The binder, a nanobody, covered a patch of bacterial riboflavin synthase where several strands and loops meet a short helical stretch, a surface that mixes nonpolar and charged side chains.

Target sequence: MFTGLIEQVGTIERIERREDGLGIRIRCALHPYKLGESIAVNGTCLTVKSFDEQQFEADASLETIDKTNLDSLEEGDRVHLERALALGDRLGGHMVTGHVDGVGSLIGRTPQGDYIRATFEVPRPLAPFLAPKGSISVNGVSLTVNTVAGTRFDVMLVPYTLDETTFGEMAEGAKVNLEVDILAKYVASLMGKPGVDAPEG

Starting nanobody: QVQLQESGGGLVQAGGSLRLSCAASGITIGSSPVAWYRQTPGKQRERIAIINLRGRIKYVDSVKGRFTISRDDAKNTMYLQMNSLIPEDTAVYYCNLFDPAFTGDGDFWGRGTQVTVSS

This is the structural model for those sequences.
């Protein structure tokens, strides 16, 4: 379980492509508490295989590769990193599972002073889960949805986010991992069931 | 309404020290990221110190070892201790609070306080 408030931007140091998946070595100052712990890499929950003071290694299954932008990574790419929540940690963002729902893209960037308005395109099946003022994870970063139009939404990227993530340098056309808010999934599921009436008004 | 109020700025001789304070009202600092920025005329604001969500502290190289960011949860206040000041530290200093759980723009700023370091 994660918060969508990333701890560090790491660098892909090595990628090993195999028939059964992908091996990744990531250079960072972030240390897992122990082997077998989970780390979100661009919002994708991966299990730590090995680590030291300067890096960790993790494997991604073929299923994970199919559902995420991890297969598009190259050596030298920068990625968002978050360790799994420990007991007693605060939930500062929103509930992020690390299970990516689909891959979208950055389609617009408009500077507004020290801020950037960013527009993203989502796969059509994910559009119903977007709500103004709701939460979404984009490459593992918890963002607040500003407006929604069809399969597009925009966010206001504040200085903290621009400084602490790769969004400050991300180019239009970049592929991003999306995880919709789990609360939106539950609401949509309940509204489709017999016997769940909408409130009057 | 959320307000951040800086205090503690002023004129100081090179080599001297100042302690800036930033009191928050209308919001609890809690575990939210807090930062200090500074701005000289004609330049963009520069983040010089931050306590991020996980409590990690970062400084820009130009202030590392001389400045210390901290916060006091009981007083709902963040601080910047500034030692060994040099004329290049002359700027308007701003405190910043980012509350990622706040709807929309959880990004709050103080009005700024002038720090002037004379040689």
């Amino acid at each position: 379980m994660f918060t969508g408030l990333i701890e560090q931007v790491g660098t892909i140091e090595r990628i090993e492509r195999r028939e059964d998946g992908l091996g990744i070595r990531i250079r960072c100052a972030l240390h897992p508490y122990k082997l077998g712990e989970s780390i979100a890499v661009n919002g994708t929950c991966l299990t730590v295989k090995s680590f030291d003071e300067q890096q960790f290694e993790a494997d991604a299954s073929l299923e994970t590769i199919d559902k995420t932008n991890l297969d598009s990574l190259e050596e030298g790419d920068r990625v968002h990193l978050e360790r799994a929540l420990a007991l007693g940690d605060r939930l500062g963002g929103h509930m992020v599972t690390g299970h990516v729902d689909g891959v979208g893209s950055l389609i617009g960037r408009t500077p507004q002073g020290d801020y950037i308005r960013a527009t993203f395109e989502v796969p059509r099946p994910l559009a119903p889960f977007l709500a103004p003022k709701g939460s979404i994870s984009v490459n593992g970063v918890s963002l607040t949805v500003n407006t929604v139009a069809g399969t597009r939404f925009d966010v206001m990227l504040v200085p903290y986010t621009l400084d602490e993530t790769t969004f400050g340098e991300m180019a239009e056309g970049a592929k991003v991992n999306l995880e919709v808010d789990i609360l939106a999934k539950y609401v949509a599921s309940l509204m489709g069931k017999p016997g769940v009436d909408a409130p009057e008004g | 309404q959320v307000q951040l109020q800086e205090s503690g700025g002023g004129l100081v001789q090179a080599g001297g020290s100042l302690r800036l304070s930033c009191a928050a009202s209308g919001i609890t600092i809690g575990s939210s990221p807090v930062a200090w920025y500074r701005q000289t005329p004609g330049k963009q604001r520069e983040r010089i110190a931050i306590i991020n969500l996980r409590g990690r502290i970062k400084y820009v190289d130009s202030v590392k070892g001389r400045f210390t960011i901290s916060r006091d949860d009981a007083k709902n206040t963040m601080y910047l201790q500034m030692n060994s000041l040099i004329p290049e530290d002359t700027a308007v200093y701003y405190c910043n609070l980012f509350d990622p759980a706040f709807t929309g723009d959880g990004d709050f700023w103080g009005r700024g306080t002038q720090v002037t370091v004379s040689s």

Residues are numbered sequentially along each chain, not by an antibody scheme. All structures and effects on binding were computed, by judging predicted interfaces, and none was measured. Each step was compared with the reference, the best design up to that point.

## Step 1: F98L

The binder's Phe98, in CDR3, rested against target Val158 and Tyr160. The F98L interface was predicted to be about as good as that of the reference, which was retained. Leu98 touched only Tyr160, and binder Pro100 lost contact with target Leu5. A smaller hydrophobic side chain apparently sufficed.

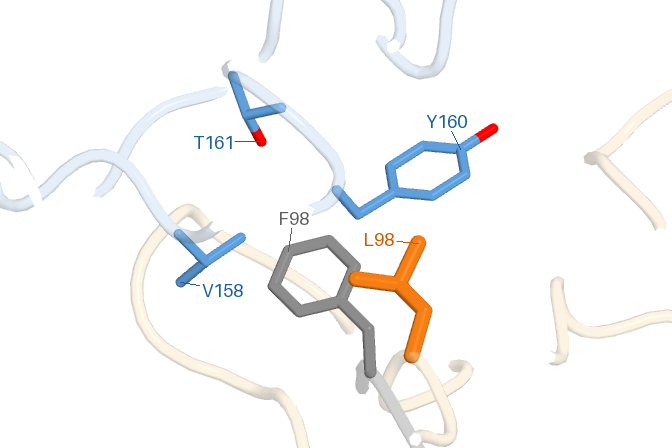
F98L beside target Val158, Tyr160 and Thr161, with the old side chain gray, the new one orange and target residues blue. Dashes in these pictures mark polar contacts in a single prediction; the discussion ignores those that don't recur across predictions.

## Step 2: K58E

The binder's Lys58, in CDR2, formed a salt bridge with target Glu164. In the K58E mutant, predicted binding was essentially preserved, and the reference stayed. Glu58 placed a negative charge near Glu164, so tolerance of this reversal suggested that the bridge contributed little.

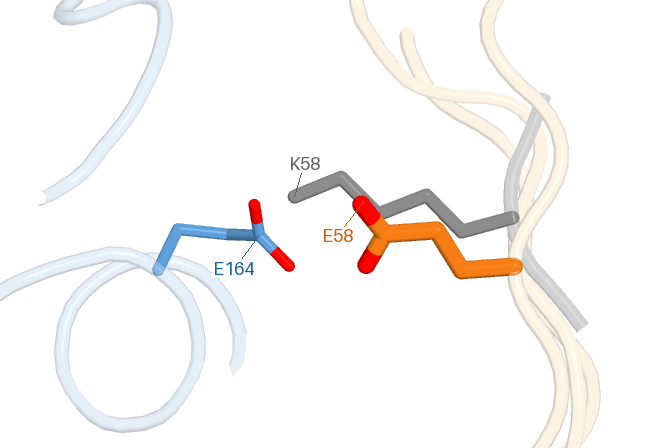
K58E beside target Glu164.

## Step 3: K58R

This swap gave the binder a different cation in place of Lys58, the partner of target Glu164. Once it was introduced, the modelled interaction persisted much as before, and it was not adopted. Arg58 kept the bridge, consistent with a position largely indifferent to charge.

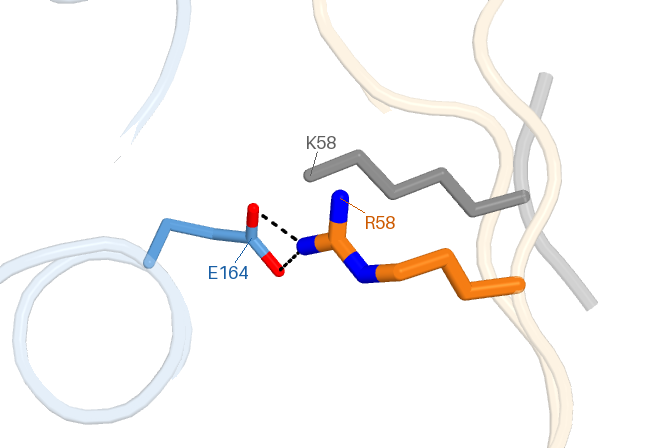
K58R beside target Glu164.

## Step 4: R54Y

The binder's Arg54, in CDR2, lay against target Glu7 and formed a salt bridge with it. The R54Y interface was predicted to be worse than the reference's, and the swap was dropped. The variant could not be placed reliably, but the loss of a positive charge beside Glu7 was a plausible cause.

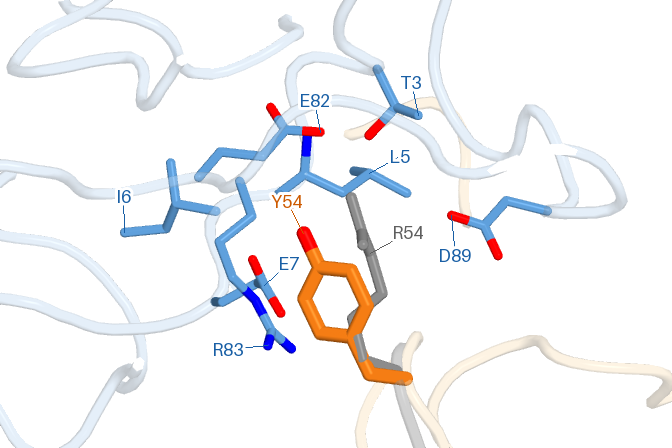
R54Y laid onto the earlier design's pose, near target Leu5, Glu7, Glu82 and Arg83.

## Step 5: D107Y

The binder's Asp107, in CDR3, hydrogen-bonded to target Tyr115 and lay against both it and Val158. In the D107Y mutant, predicted binding was greatly diminished, so Asp107 stayed. No dependable binding geometry emerged. A bulky ring may have fitted poorly where a small carboxylate had sat.

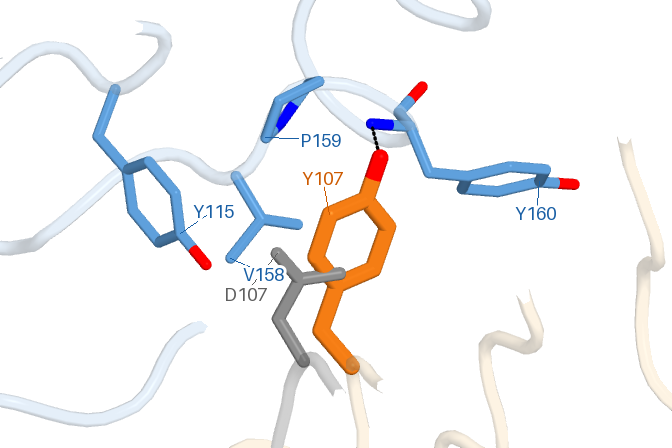
D107Y among target Tyr115, Val158, Pro159 and Tyr160.

## Step 6: D107E

This swap lengthened the binder's Asp107, the neighbor of target Tyr115 and Val158, by one methylene. With it in place, the computed interaction was about the same, and the reference stood. Glu107 touched Tyr115, Val158 and Pro159 and hydrogen-bonded to the Tyr160 backbone, while binder Asp105 took over the bond to Tyr115. The loop seemed able to accommodate either acid by exchanging partners.

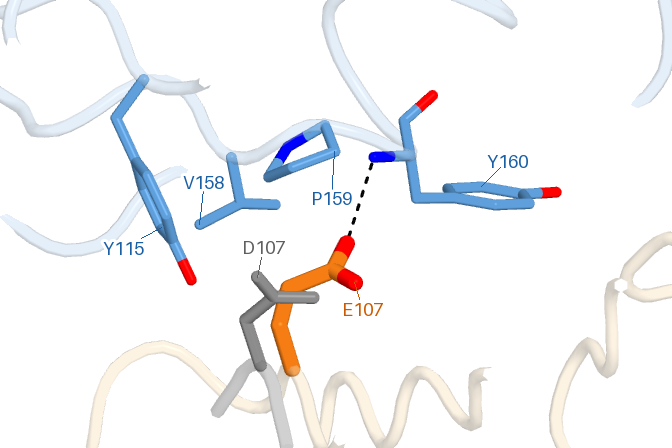
D107E among target Tyr115, Val158, Pro159 and Tyr160.

## Step 7: F98M and D105E

Two CDR3 residues changed: Phe98, which contacted target Val158 and Tyr160, and Asp105, which had no steady partner. The interface was predicted to be far worse than the reference's, and both swaps were discarded. The binder's placement was uncertain, and neither swap was tested alone, so the cause remained unresolved.

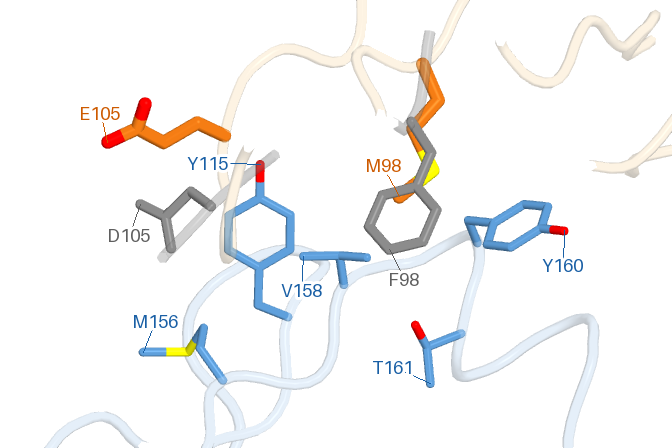
F98M and D105E near target Tyr115, Met156, Val158 and Tyr160.

## Step 8: L53W

The binder's Leu53, in CDR2, made a nonpolar contact with target Leu5. Predicted binding of the L53W mutant fell sharply, and it was set aside. No trustworthy pose was obtained, though the large indole may have exceeded the room beside Leu5.

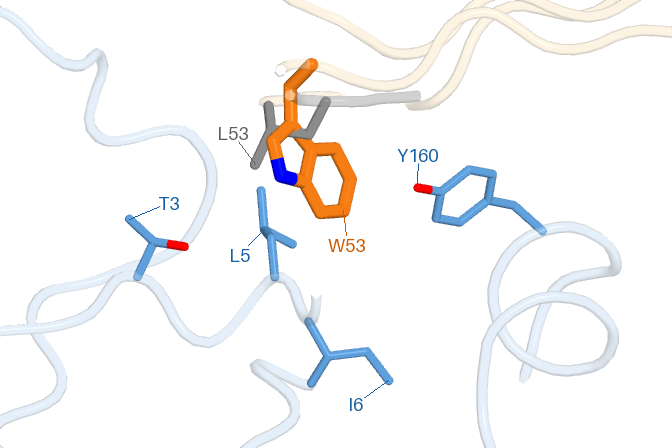
L53W laid onto the earlier design's pose, near target Thr3, Leu5, Ile6 and Tyr160.

## Step 9: N52Q

The binder's Asn52, in CDR2, only grazed target Glu7 and Tyr160. Once N52Q was introduced, the modelled interaction strengthened, and this variant became the reference. Gln52 hydrogen-bonded to target Glu164, probably because its extra methylene brought the amide within reach. Elsewhere, the backbone of binder Gly104 bonded to target Thr144, and Lys58 lost its bridge to Glu164.

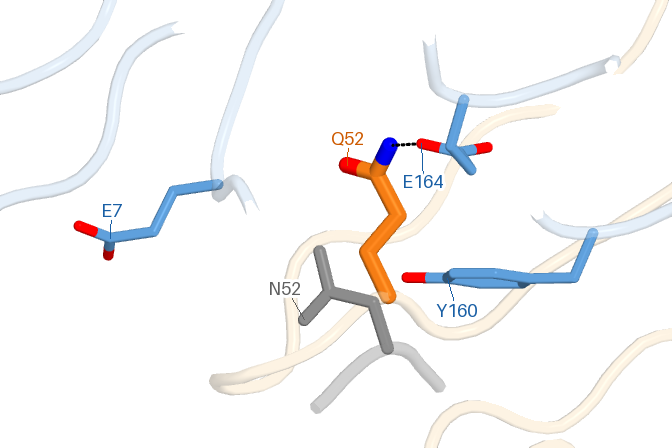
N52Q among target Glu7, Tyr160 and Glu164.

## Step 10: P33R and R54H

The binder's Pro33, in CDR1, sat against target Tyr160, while Arg54 paired with target Glu7 and lay near the like-charged Arg83. With both swapped, the interface was predicted to be much poorer, and the reference was kept. The complex could not be modelled with confidence. Crowding by Arg33 or histidine's mostly neutral charge could have been responsible, but the effects were not separable.

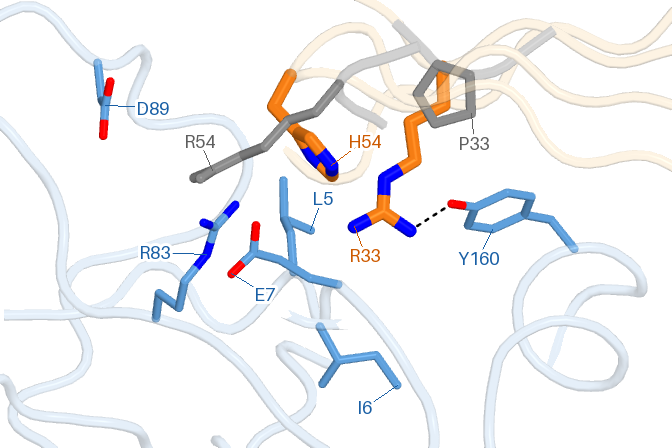
P33R and R54H near target Leu5, Glu7, Arg83 and Tyr160.

## Step 11: P33A and F98Y

The binder's Pro33 and Phe98 both touched target Tyr160, and Phe98 also met Val158. In the double mutant, predicted binding was enhanced, and both swaps were carried forward. Ala33 and Tyr98 kept those contacts. Binder Leu53 gained packing and a backbone hydrogen bond with Tyr160, and Arg54 bonded to the target's Leu5 backbone and no longer lay close to Arg83. Bonds from binder Gly104 to Thr144 and Trp109 to Tyr115 disappeared. CDR2 may have settled more favorably, although neither swap could be credited individually.

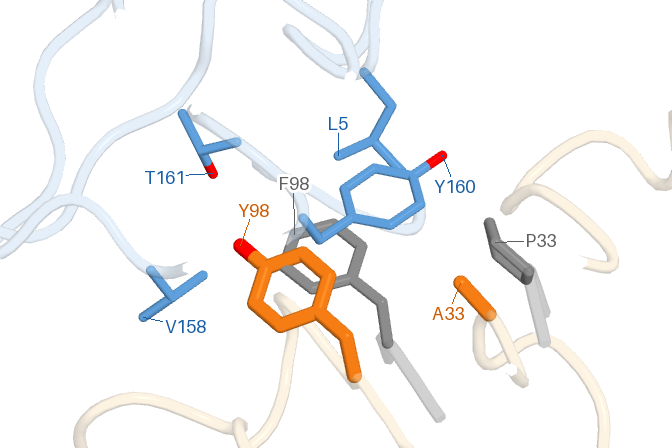
P33A and F98Y near target Leu5, Val158, Tyr160 and Thr161.

## Step 12: R54E

The binder's Arg54 now bridged target Glu7 and Glu82 and hydrogen-bonded to the Leu5 backbone. Once R54E was introduced, the computed interaction weakened, so arginine was retained. Glu54 still touched Glu7 but made none of those polar links, while binder Asp105 gained contact with target Val158. An acid was presumably ill suited to a site flanked by glutamates.

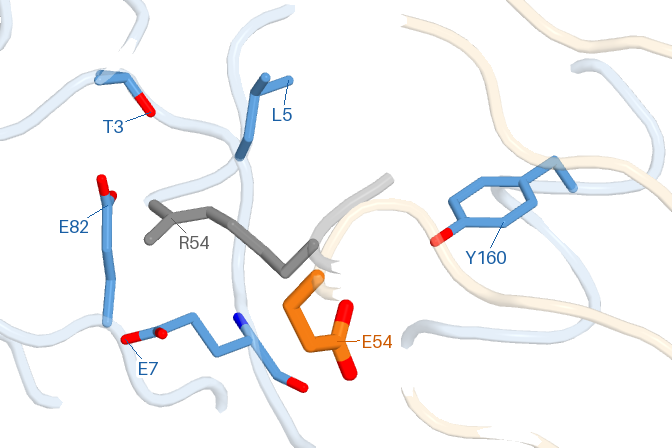
R54E near target Leu5, Glu7 and Glu82.

## Step 13: Y98D

The binder's Tyr98 lay against target Val158 and Tyr160. The Y98D interface was predicted to be far inferior to the reference's, and the swap was rejected. No reliable pose resulted. A short, charged side chain probably covered this hydrophobic patch poorly and was costly to bury.

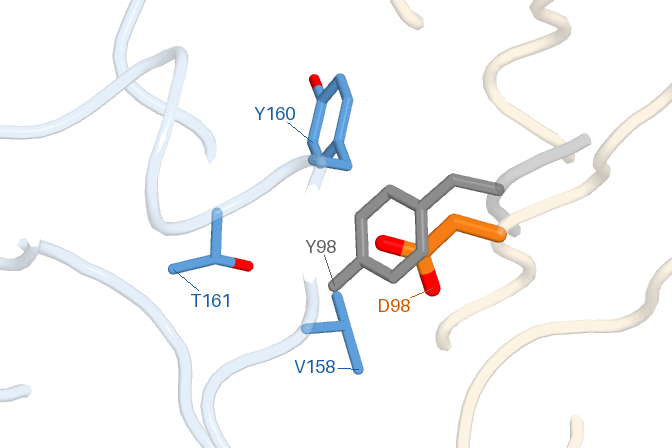
Y98D beside target Val158, Tyr160 and Thr161.

## Step 14: L53P

The binder's Leu53 contacted target Leu5 and Tyr160, also bonding to the latter through its backbone. In the L53P mutant, predicted binding improved, making it the new reference. Pro53 kept only the Leu5 contact. Binder Ser31 now met target Arg90, Tyr37 met Pro159, and Gln52 bonded to the Glu7 backbone. Gln52's packing on Glu164, Arg54's bond to Leu5 and Asp105's packing on Tyr115 were lost. Compact proline may have stiffened CDR2 in a favorable shape while avoiding tryptophan's bulk.

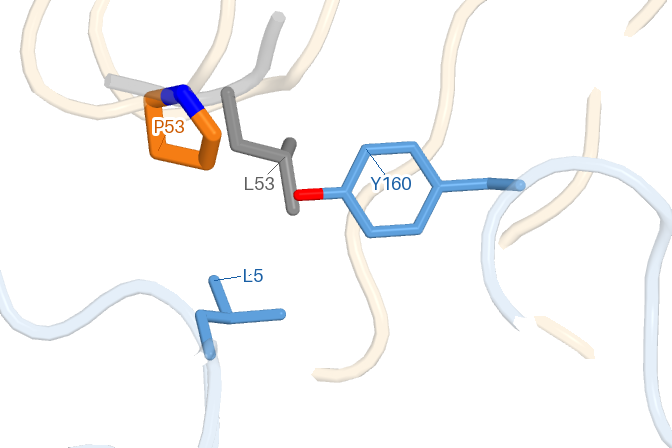
L53P beside target Leu5 and Tyr160.

## Step 15: K58R and P100F

The binder's Lys58 was again paired with target Glu164, and Pro100, in CDR3, touched target Leu5 and Gly92. Once both were swapped, the modelled interaction weakened greatly, and neither swap was kept. Arg58 preserved the bridge and Phe100 added contact with Tyr160, but the Tyr37–Pro159, Gln52–Glu7 and Pro53–Leu5 links between binder and target vanished. Because K58R had been neutral in an earlier background, P100F was the likelier cause, perhaps by displacing its neighbors.

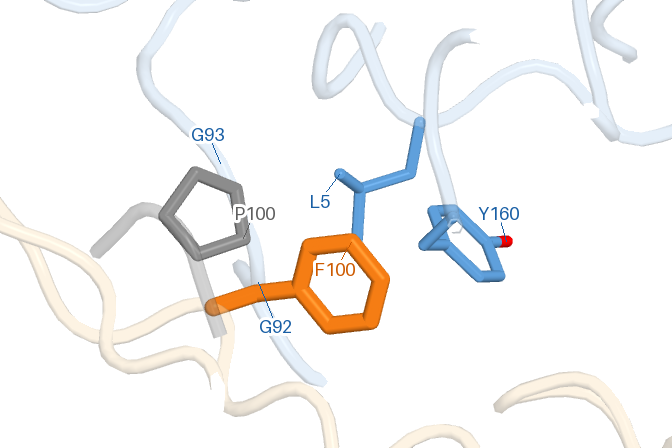
P100F among target Leu5, Gly92, Gly93 and Tyr160.

## Step 16: R54Y

In this reference, the binder's Arg54 bridged target Glu7 and Glu82 and bonded to the backbone of Arg83, despite their like charges. The R54Y interface was predicted to be far worse, and the reference stood. Tyr54 merely rested on Glu7, and Gln52 lost its bond to that residue's backbone, although Pro53 gained contact with target Tyr160. Packing apparently could not replace arginine's charge and hydrogen bonds.

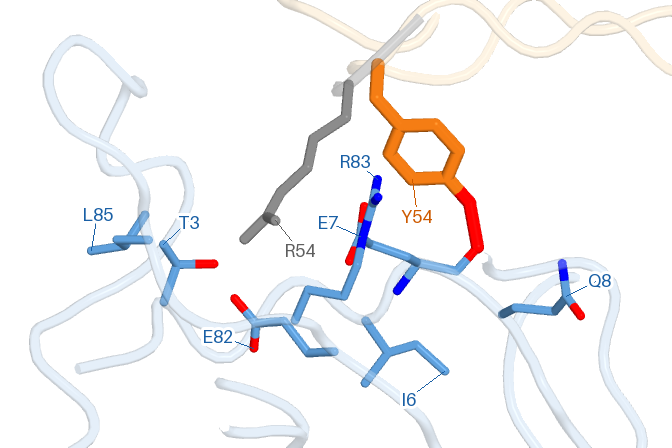
R54Y near target Glu7, Glu82, Arg83 and Leu85.

## What the predictions favored

The best design carried P33A, N52Q, L53P and F98Y. It was predicted to bind far better than the starting nanobody, although its modelled interface was only moderately confident.

Final sequence: QVQLQESGGGLVQAGGSLRLSCAASGITIGSSAVAWYRQTPGKQRERIAIIQPRGRIKYVDSVKGRFTISRDDAKNTMYLQMNSLIPEDTAVYYCNLYDPAFTGDGDFWGRGTQVTVSS

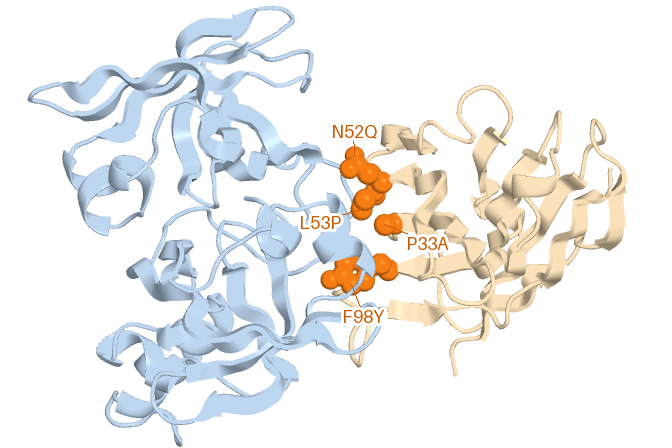
The whole final complex, with the target pale blue, the binder pale orange and side chains that differ from the start as orange spheres.

The predictions favored nonpolar cover for the target's Val158 and Tyr160, with an aromatic residue or leucine at binder position 98, supported by Ala33 and Ile50 against Tyr160. Near target Leu5 they favored compact residues, with proline at 53 and 100. The acidic site formed by target Glu7 and Glu82 was best served by Arg54, and Glu164 by glutamine at 52. Beside target Tyr115, either acid suited position 107.

The charge at position 58 mattered little when varied alone. The framework's salt bridges, from Arg45 to target Asp114 and Arg47 to Glu164, were present in both the starting and final designs but were never tested. The predictions argued against replacing Arg54, putting an acid at 98, or placing large aromatic side chains at 53, 107 and probably 100.